The target is a phasin family protein from Hufsiella arboris.

Target sequence: MAILNVSDLLNTMLGAAKESAAEKWPVMKDLATLSFKNISQNLVQIELMKLKGTITEEQSKLLIEMQKNAFKMMLLAQETVGLLIVEHTLNAALDAVRAVVNTAVGWTII

Its site is largely helical, mixing methionines and leucines with polar and charged side chains. A 66-residue minibinder meets it with two helices and adjoining loops.

Starting binder: MRRRRRRSGSDRRIRRRRRRARRELRRQNRRRYARFLKQDPSPDATPSVARWVRQQFGALQRAAAL

The two are predicted to dock like this:
């Protein structure tokens, strides 16, 4: 029913994140992978709930912003990475899936 | 032992900035969750959605505590 696929989203985000984080990727990889897997699962759920009419566009945007903040909070708990690289890595991952997600859902949620 | 060296003044400043940033992000998420709950197109018809959202917010709050 949903067009979005968790594995495809995750792998695409990980590829972009690895490139963006460069030499910091090894220290970010495990937490970033966990967070991107959760983000990918939640994007598929948002599509499903939109198709059922059980979530609004504003709710979808709010949930995504909460997940972006959670990514930053999780990575900032590690002293080895700064806020700038954390934000750039997250933005690169989301940029890589932005068109396919927003087209599939029909709203601009990322 | 995780602590390997004494922190400099700039290191303390950096850690303080990071803690403040994390607290602000958590505060923003509490406000967003409250706004999420106000956006209810059919609250009586979708208790499973409300449960799913509550579970996601709980997971995000636990991640923020790390």
């Amino acid at each position: 029913m949903a067009i979005l696929n968790v594995s495809d989203l995750l792998n695409t985000m990980l590829g972009a994140a690895k490139e963006s984080a460069a030499e910091k990727w090894p220290v970010m990889k495990d937490l970033a992978t966990l967070s991107f897997k959760n983000i990918s699962q939640n994007l598929v759920q948002i599509e499903l709930m939109k198709l059922k009419g059980t979530i609004t566009e504003e709710q979808s945007k709010l949930l995504i912003e909460m997940q972006k903040n959670a990514f930053k909070m999780m990575l900032l708990a590690q002293e080895t990475v700064g806020l700038l690289i954390v934000e750039h890595t997250l933005n690169a991952a989301l940029d890589a899936v932005r068109a396919v997600v927003n087209t599939a859902v029909g709203w601009t949620i990322i | 032992m995780r602590r390997r060296r004494r922190r400099s003044g700039s290191d303390r400043r950096i850690r303080r900035r990071r803690r403040r940033a994390r607290r602000e992000l958590r505060r923003q998420n509490r406000r967003r969750y409250a706004r999420f709950l106000k956006q209810d197109p059919s609250p009586d018809a979708t208790p499973s959605v409300a449960r799913w959202v509550r579970q996601q917010f709980g997971a995000l709050q636990r991640a923020a505590a790390l």

All structures here are computed, and every effect on binding comes from a calculation rather than a measurement. Changes are always in the binder, and the partners named for its residues belong to the target.

## Variant 1: R18Q/R26M

In the first helix, R18 hydrogen-bonds to the target backbone at L76, Q78 and V81, while R26 grazes M73. What do glutamine and methionine do in their places?

Predicted binding is essentially unchanged, and neither is kept. Q18 only rests against L76, and M26 settles on M73. Either the arginine's bonds matter little or the new packing offsets their loss.

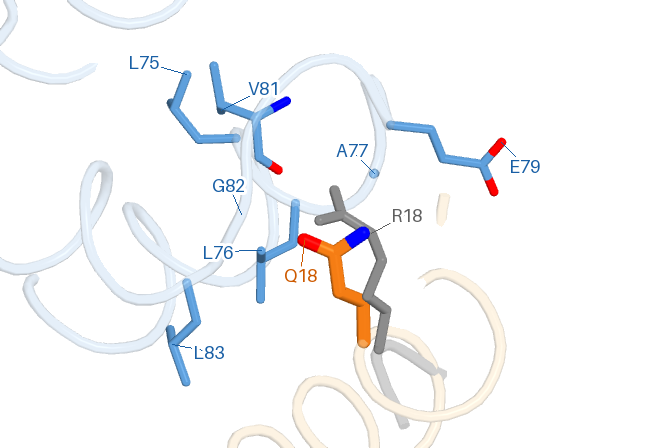
R18Q, with the old side chain gray, the new one orange, and target residues including L76, E79 and V81 blue. Each close-up shows one of several predicted models, with close polar atoms joined by dashes; the description keeps to bonds found in a majority of the models.

## Variant 2: N29P/W52F

N29, in the first helix, hydrogen-bonds to target N69 and the M66 backbone. W52, in the second, lies against N42, Q45, M49 and L63. How do proline and phenylalanine fare?

The variant ranks far lower, with no reliable pose to inspect. Proline probably disturbs the helix and cannot supply those bonds, though the smaller ring at 52 may also contribute.

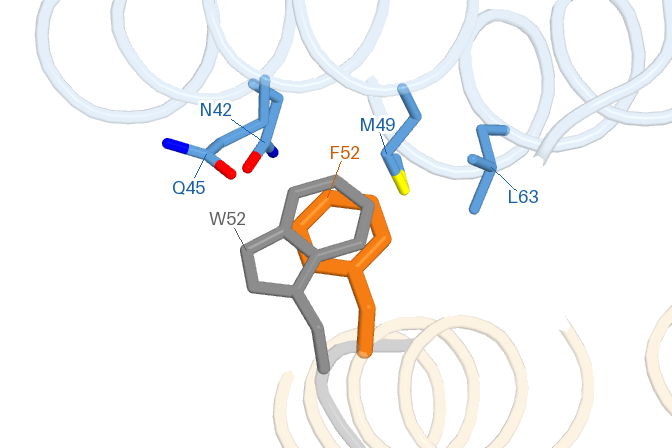
W52F with target N42, Q45, M49 and L63.

## Variant 3: L25Y/N29A

L25 sits against target N69, K72 and M73, a turn from N29 and its bonds to M66 and N69. What if the first grows and the second shrinks?

The modelled interaction gets weaker. Y25 reaches L76 and hydrogen-bonds to E87, but A29 hardly meets its partners. Losing the asparagine's bonds may outweigh whatever tyrosine adds.

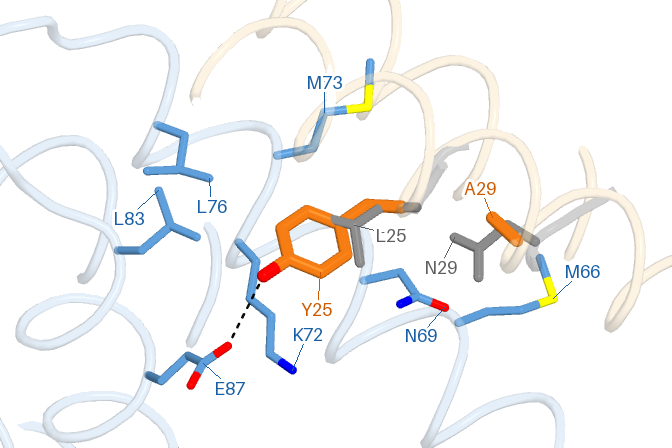
L25Y/N29A with target M66, N69, M73 and E87.

## Variant 4: R18Q/N29P

R18 bonds to the target backbone around L76, and N29 to M66 and N69. What follows when glutamine and proline replace them together?

Predicted binding is sharply reduced, and no dependable pose emerges. Since R18Q is tolerated in variant 1, proline within the helix is the likely cause.

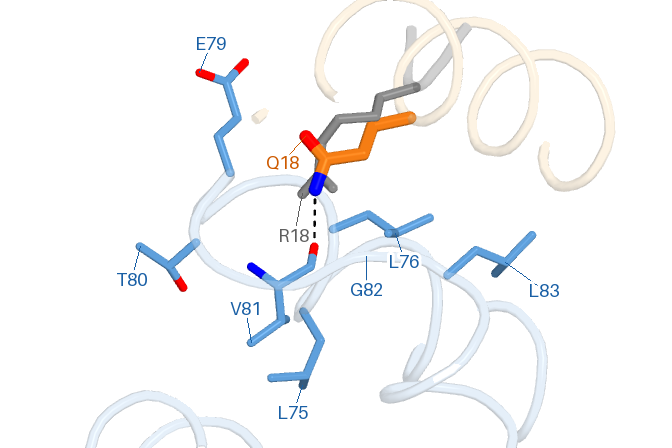
R18Q with target L76, E79 and V81.

## Variant 5: R18H/Q39L

Besides its backbone bonds, R18 touches target L76 and E79. Q39, in the loop between the helices, lies against E58 and Q59. How do histidine and leucine compare?

This variant ranks higher and becomes the working design. H18 retains the packing and backbone bond at L76, while L39 keeps both neighbors and bonds to Q59 through its own backbone. Leucine may seat the loop better, but neither change is tested alone.

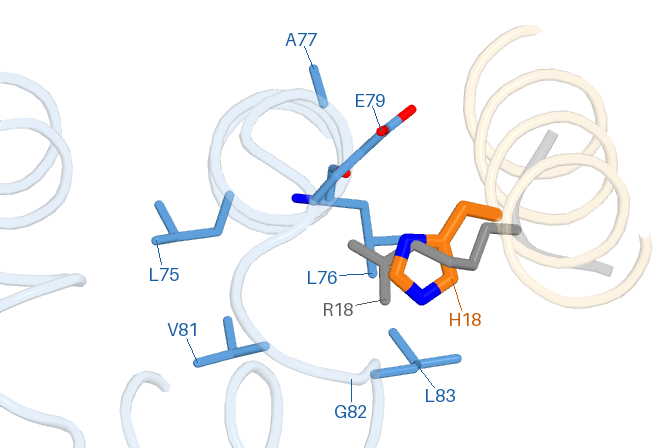
R18H beside target L76, E79 and V81.

## Variant 6: N29P/L60S

N29 bonds to target M66 and N69, while L60, in the second helix, covers M66, Q67 and A70. What comes of proline and serine here?

The variant is predicted to bind far worse and cannot be placed with confidence. That matches the other N29P variants, and the small, polar serine probably sacrifices packing too.

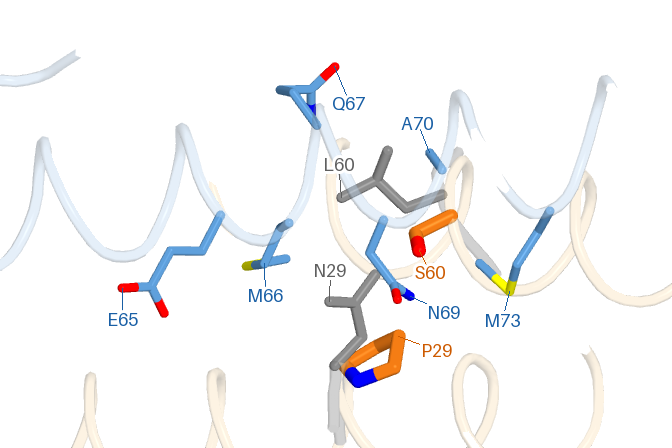
N29P/L60S with target M66, Q67, N69 and A70.

## Variant 7: R32H/L60Y

R32, in the first helix, rests on target L62, E65 and M66, and L60 on M66, Q67 and A70. What happens when both become rings?

The modelled interaction gets stronger, and both changes are carried forward. Each ring keeps the old partners, and Y60 adds a hydrogen bond to N42, although binder L25 loses its backbone bond to N69. Tyrosine's combination of packing and polar reach could explain the gain, as could a contribution from H32.

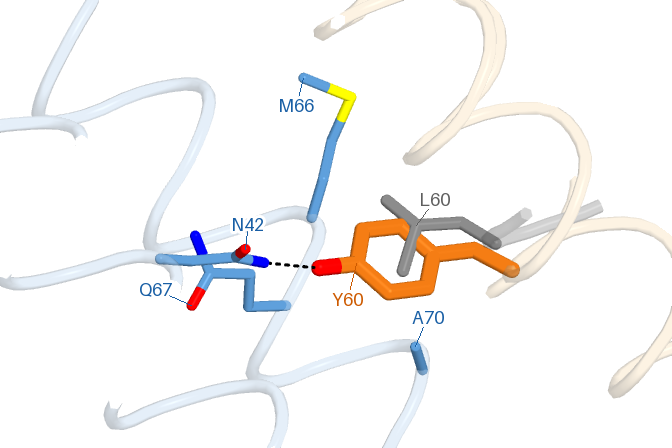
L60Y with target N42, M66, Q67 and A70.

## Variant 8: Y33F/F36Q

Late in the first helix, Y33 brushes target M66, and F36 lies against I55, Q59 and L62. What is the effect of removing the former's hydroxyl and the latter's ring?

The pair is expected to reduce affinity. F33 packs against M66 and Q36 bonds to the Q59 backbone, but position 36 loses I55, and binder Y60 loses its bond to N42. A polar amide probably covers this greasy patch less well than a ring.

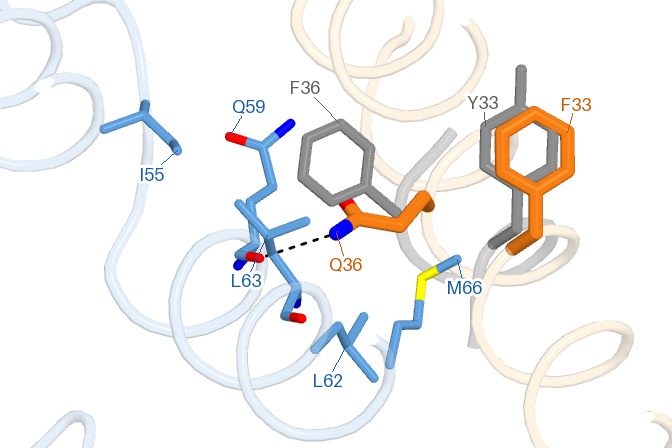
Y33F/F36Q with target I55, Q59, L62 and M66.

## Variant 9: L25Y/N29L

L25 touches target N69, K72 and M73, and N29 bonds to M66 and N69. How does tyrosine do when paired with leucine, which is close to asparagine in size?

The variant ranks lower. Y25 adds L76, L83 and a bond to E87, whereas L29 merely rests on M66. Bulk alone apparently cannot replace the amide's hydrogen bonds.

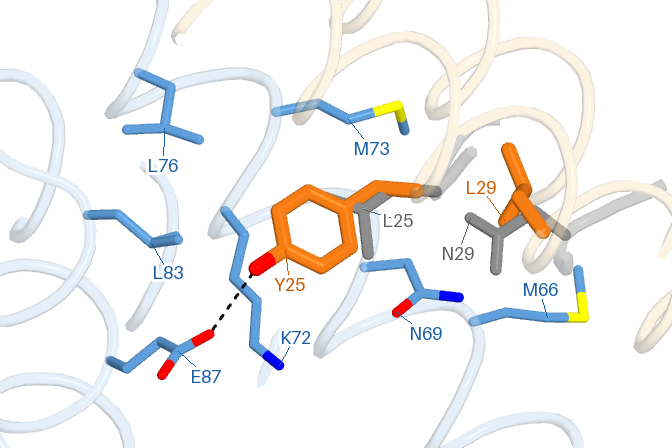
L25Y/N29L with target M66, N69, L83 and E87.

## Variant 10: N29R/Q56K

N29 bonds to target M66 and N69, and Q56, in the second helix, to N42. What if both amides give way to positive charges?

The modelled interaction gets much weaker. K56 still bonds to N42, but R29 only skims N69 and M73. The likelier cause is arginine, which seems too long for the asparagine's place.

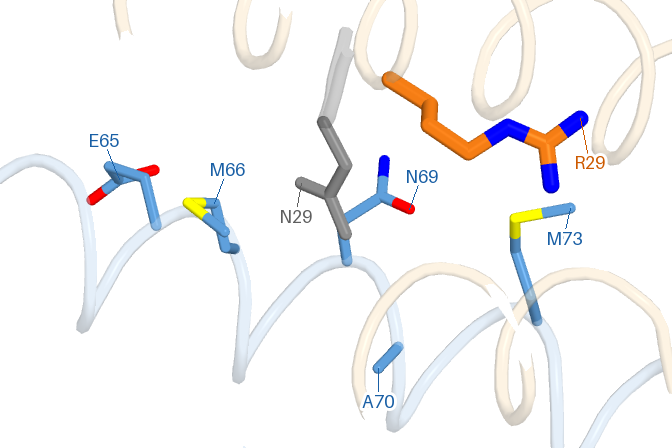
N29R with target M66, N69 and M73.

## Variant 11: L25F/A59V

L25 lies on target N69, K72 and M73, while A59, in the second helix, has no lasting partner. What do larger nonpolar side chains bring?

Predicted binding is improved, and both join the working design. F25 keeps leucine's partners and adds L83, while V59 just grazes N38. The ring's reach is a plausible, though not isolated, cause. Unlike the tyrosine variants, this one also leaves N29 intact.

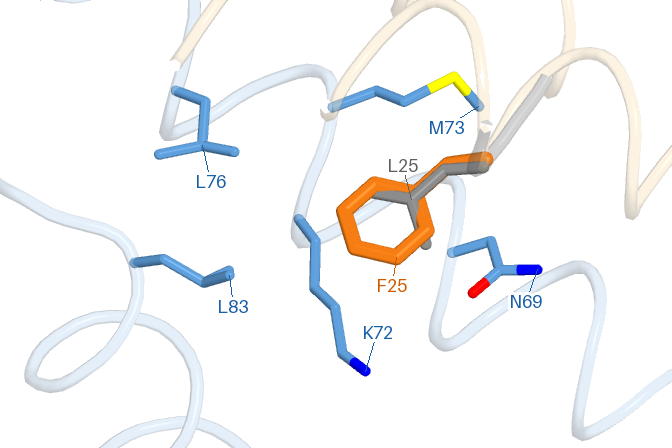
L25F with target N69, K72, M73 and L83.

## Variant 12: T46Q/W52L

T46, in the connecting loop, touches target T54, and W52 spans N42, Q45 and M49. How do glutamine and leucine serve instead?

They are expected to reduce affinity greatly. Q46 has no stable contact, L52 retains only Q45, and binder Y60 loses its hold on N42 and M66. Tryptophan's broad ring may position the second helix, although the loop change could share the blame.

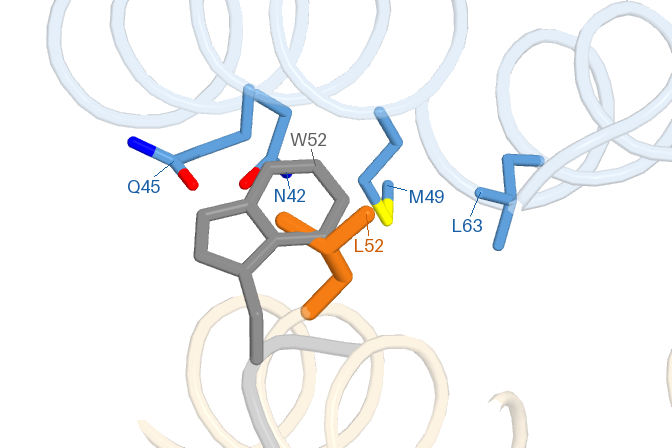
W52L with target N42, Q45 and M49, the old binder overlaid on the new pose.

## Variant 13: Q28E/Y33F

In the first helix, Q28 hydrogen-bonds to target N69, and Y33 lightly touches M66. What results from swapping each for a similar shape?

The variant is predicted to bind worse. E28 loses the bond and puts a negative charge near target E65, while F33 remains marginal. Repulsion is a reasonable explanation, but Y33F also appears in variant 8 and may carry its own cost.

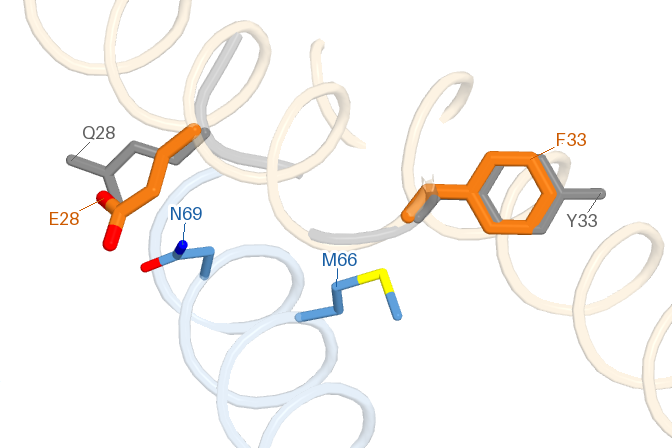
Q28E/Y33F with target M66 and N69.

## Variant 14: R6L/R7S

R6 and R7, in the opening loop, have no persistent target contact in the working design. What does removing their charges do?

The ranking stays about level, and the working design stands. Neither new residue engages the target, suggesting that this stretch contributes little.

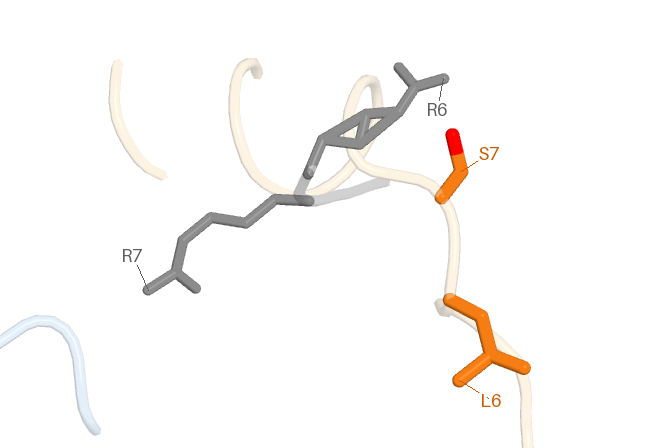
R6L/R7S, the old binder overlaid on the new pose, with no target residue near enough to draw.

## Variant 15: R22A/N29S

R22, in the first helix, stretches over target M73, L76 and A77, and N29 bonds to M66 and N69. What happens when both are shortened?

Predicted binding is greatly reduced. A22 scarcely reaches M73, and S29 bonds to N69 but no longer to the M66 backbone. Lost packing and serine's shorter reach may both matter.

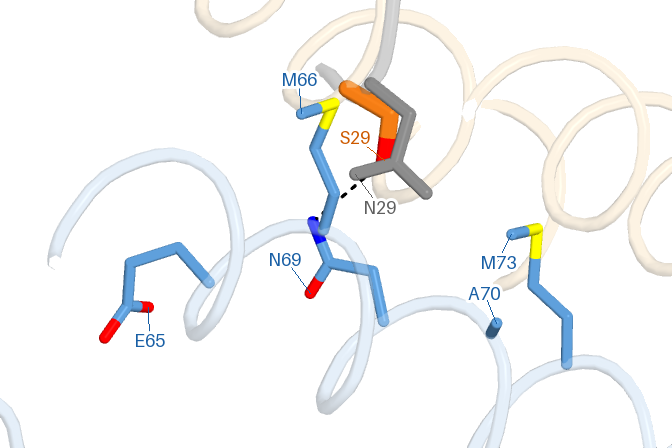
N29S with target M66, N69 and M73.

## Variant 16: R22Y/Y60R

R22 covers target M73, L76 and A77. Y60 bonds to N42 and Q67 and lies against M66 and A70. What if they trade side chains?

The exchange ranks lower. Y22 keeps only M73, and R60 finds no steady partner. A flexible chain seems to fit the first patch better, and an uncharged ring the second, though their effects cannot be separated.

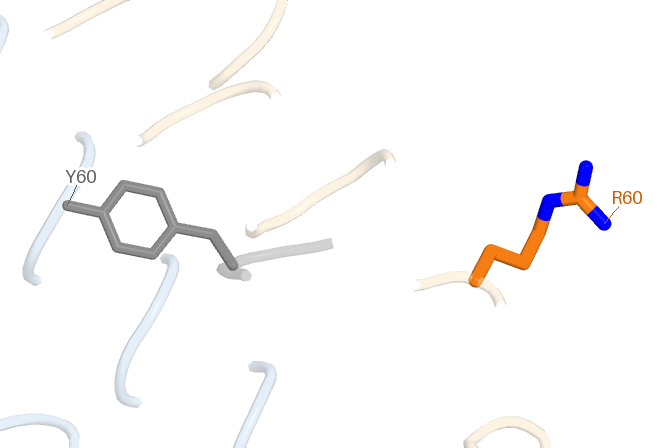
Y60R, the old binder overlaid on the new pose, with no target residue close enough to show.

## Variant 17: P41I/F57Y

Loop residue P41 touches target T54 and bonds to Q59 through its backbone. F57, in the second helix, skims M66. How do isoleucine and tyrosine compare?

The modelled interaction weakens. I41 loses the bond and only brushes T54 and Q59, while Y57 stays peripheral. Proline's rigidity may hold the loop against the target.

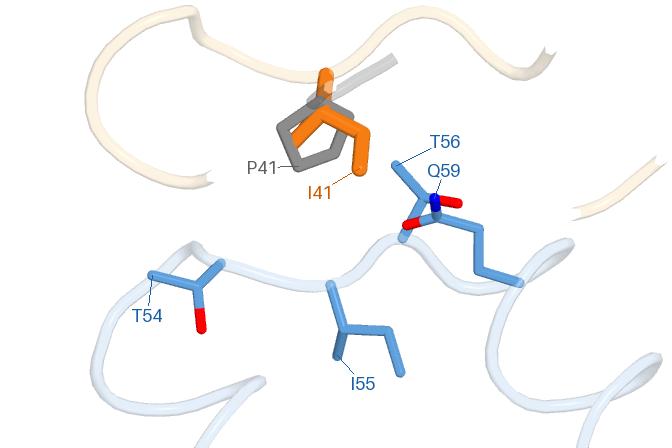
P41I with target T54, I55, T56 and Q59.

## Variant 18: R7K/F36Y

R7 has no regular partner, while F36 rests on target I55, Q59 and L63. What do lysine and an added hydroxyl change?

Predicted binding is about the same, so neither is adopted. K7 stays unengaged, and Y36 preserves the packing and its backbone bond to Q59. Set beside F36Q, this suggests that the ring is what counts.

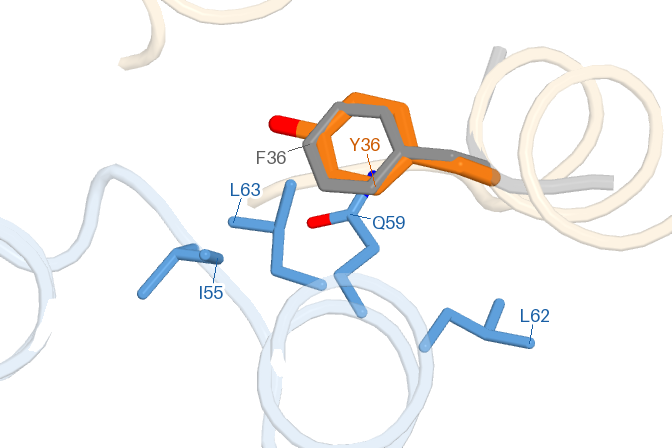
F36Y with target I55, Q59, L62 and L63.

## The final design

The best design is variant 11, which carries R18H/L25F/R32H/Q39L/A59V/L60Y. It has a confidently modelled interface and is predicted to bind far better than the start.

Final binder: MRRRRRRSGSDRRIRRRHRRARREFRRQNRRHYARFLKLDPSPDATPSVARWVRQQFGVYQRAAAL

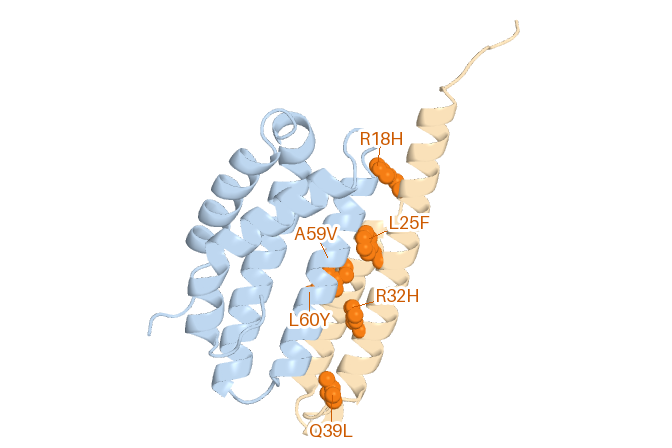
The final complex, with the target pale blue, the binder pale orange and the changed side chains as orange spheres.

The predictions most consistently favor asparagine at binder position 29, whose amide bonds to both target N69 and the M66 backbone. Every variant replacing it ranks lower, though each includes a second change.

They also favor aromatic packing: phenylalanine at 25 against target M73 and L83, phenylalanine or tyrosine at 36 against I55 and L63, tryptophan at 52 against Q45 and M49, and tyrosine at 60, which covers M66 and bonds to N42. Supporting these are the binder's long R22, neutral Q28 and rigid P41. H18, H32, L39 and V59, like F25 and Y60, arrive in favorable pairs, so their individual worth is uncertain. Positions 6 and 7 appear tolerant.

The modelled results argue against proline at 29 within the first helix, a negative charge near target E65, and trading the rings at 36, 52 or 60 for nonaromatic side chains.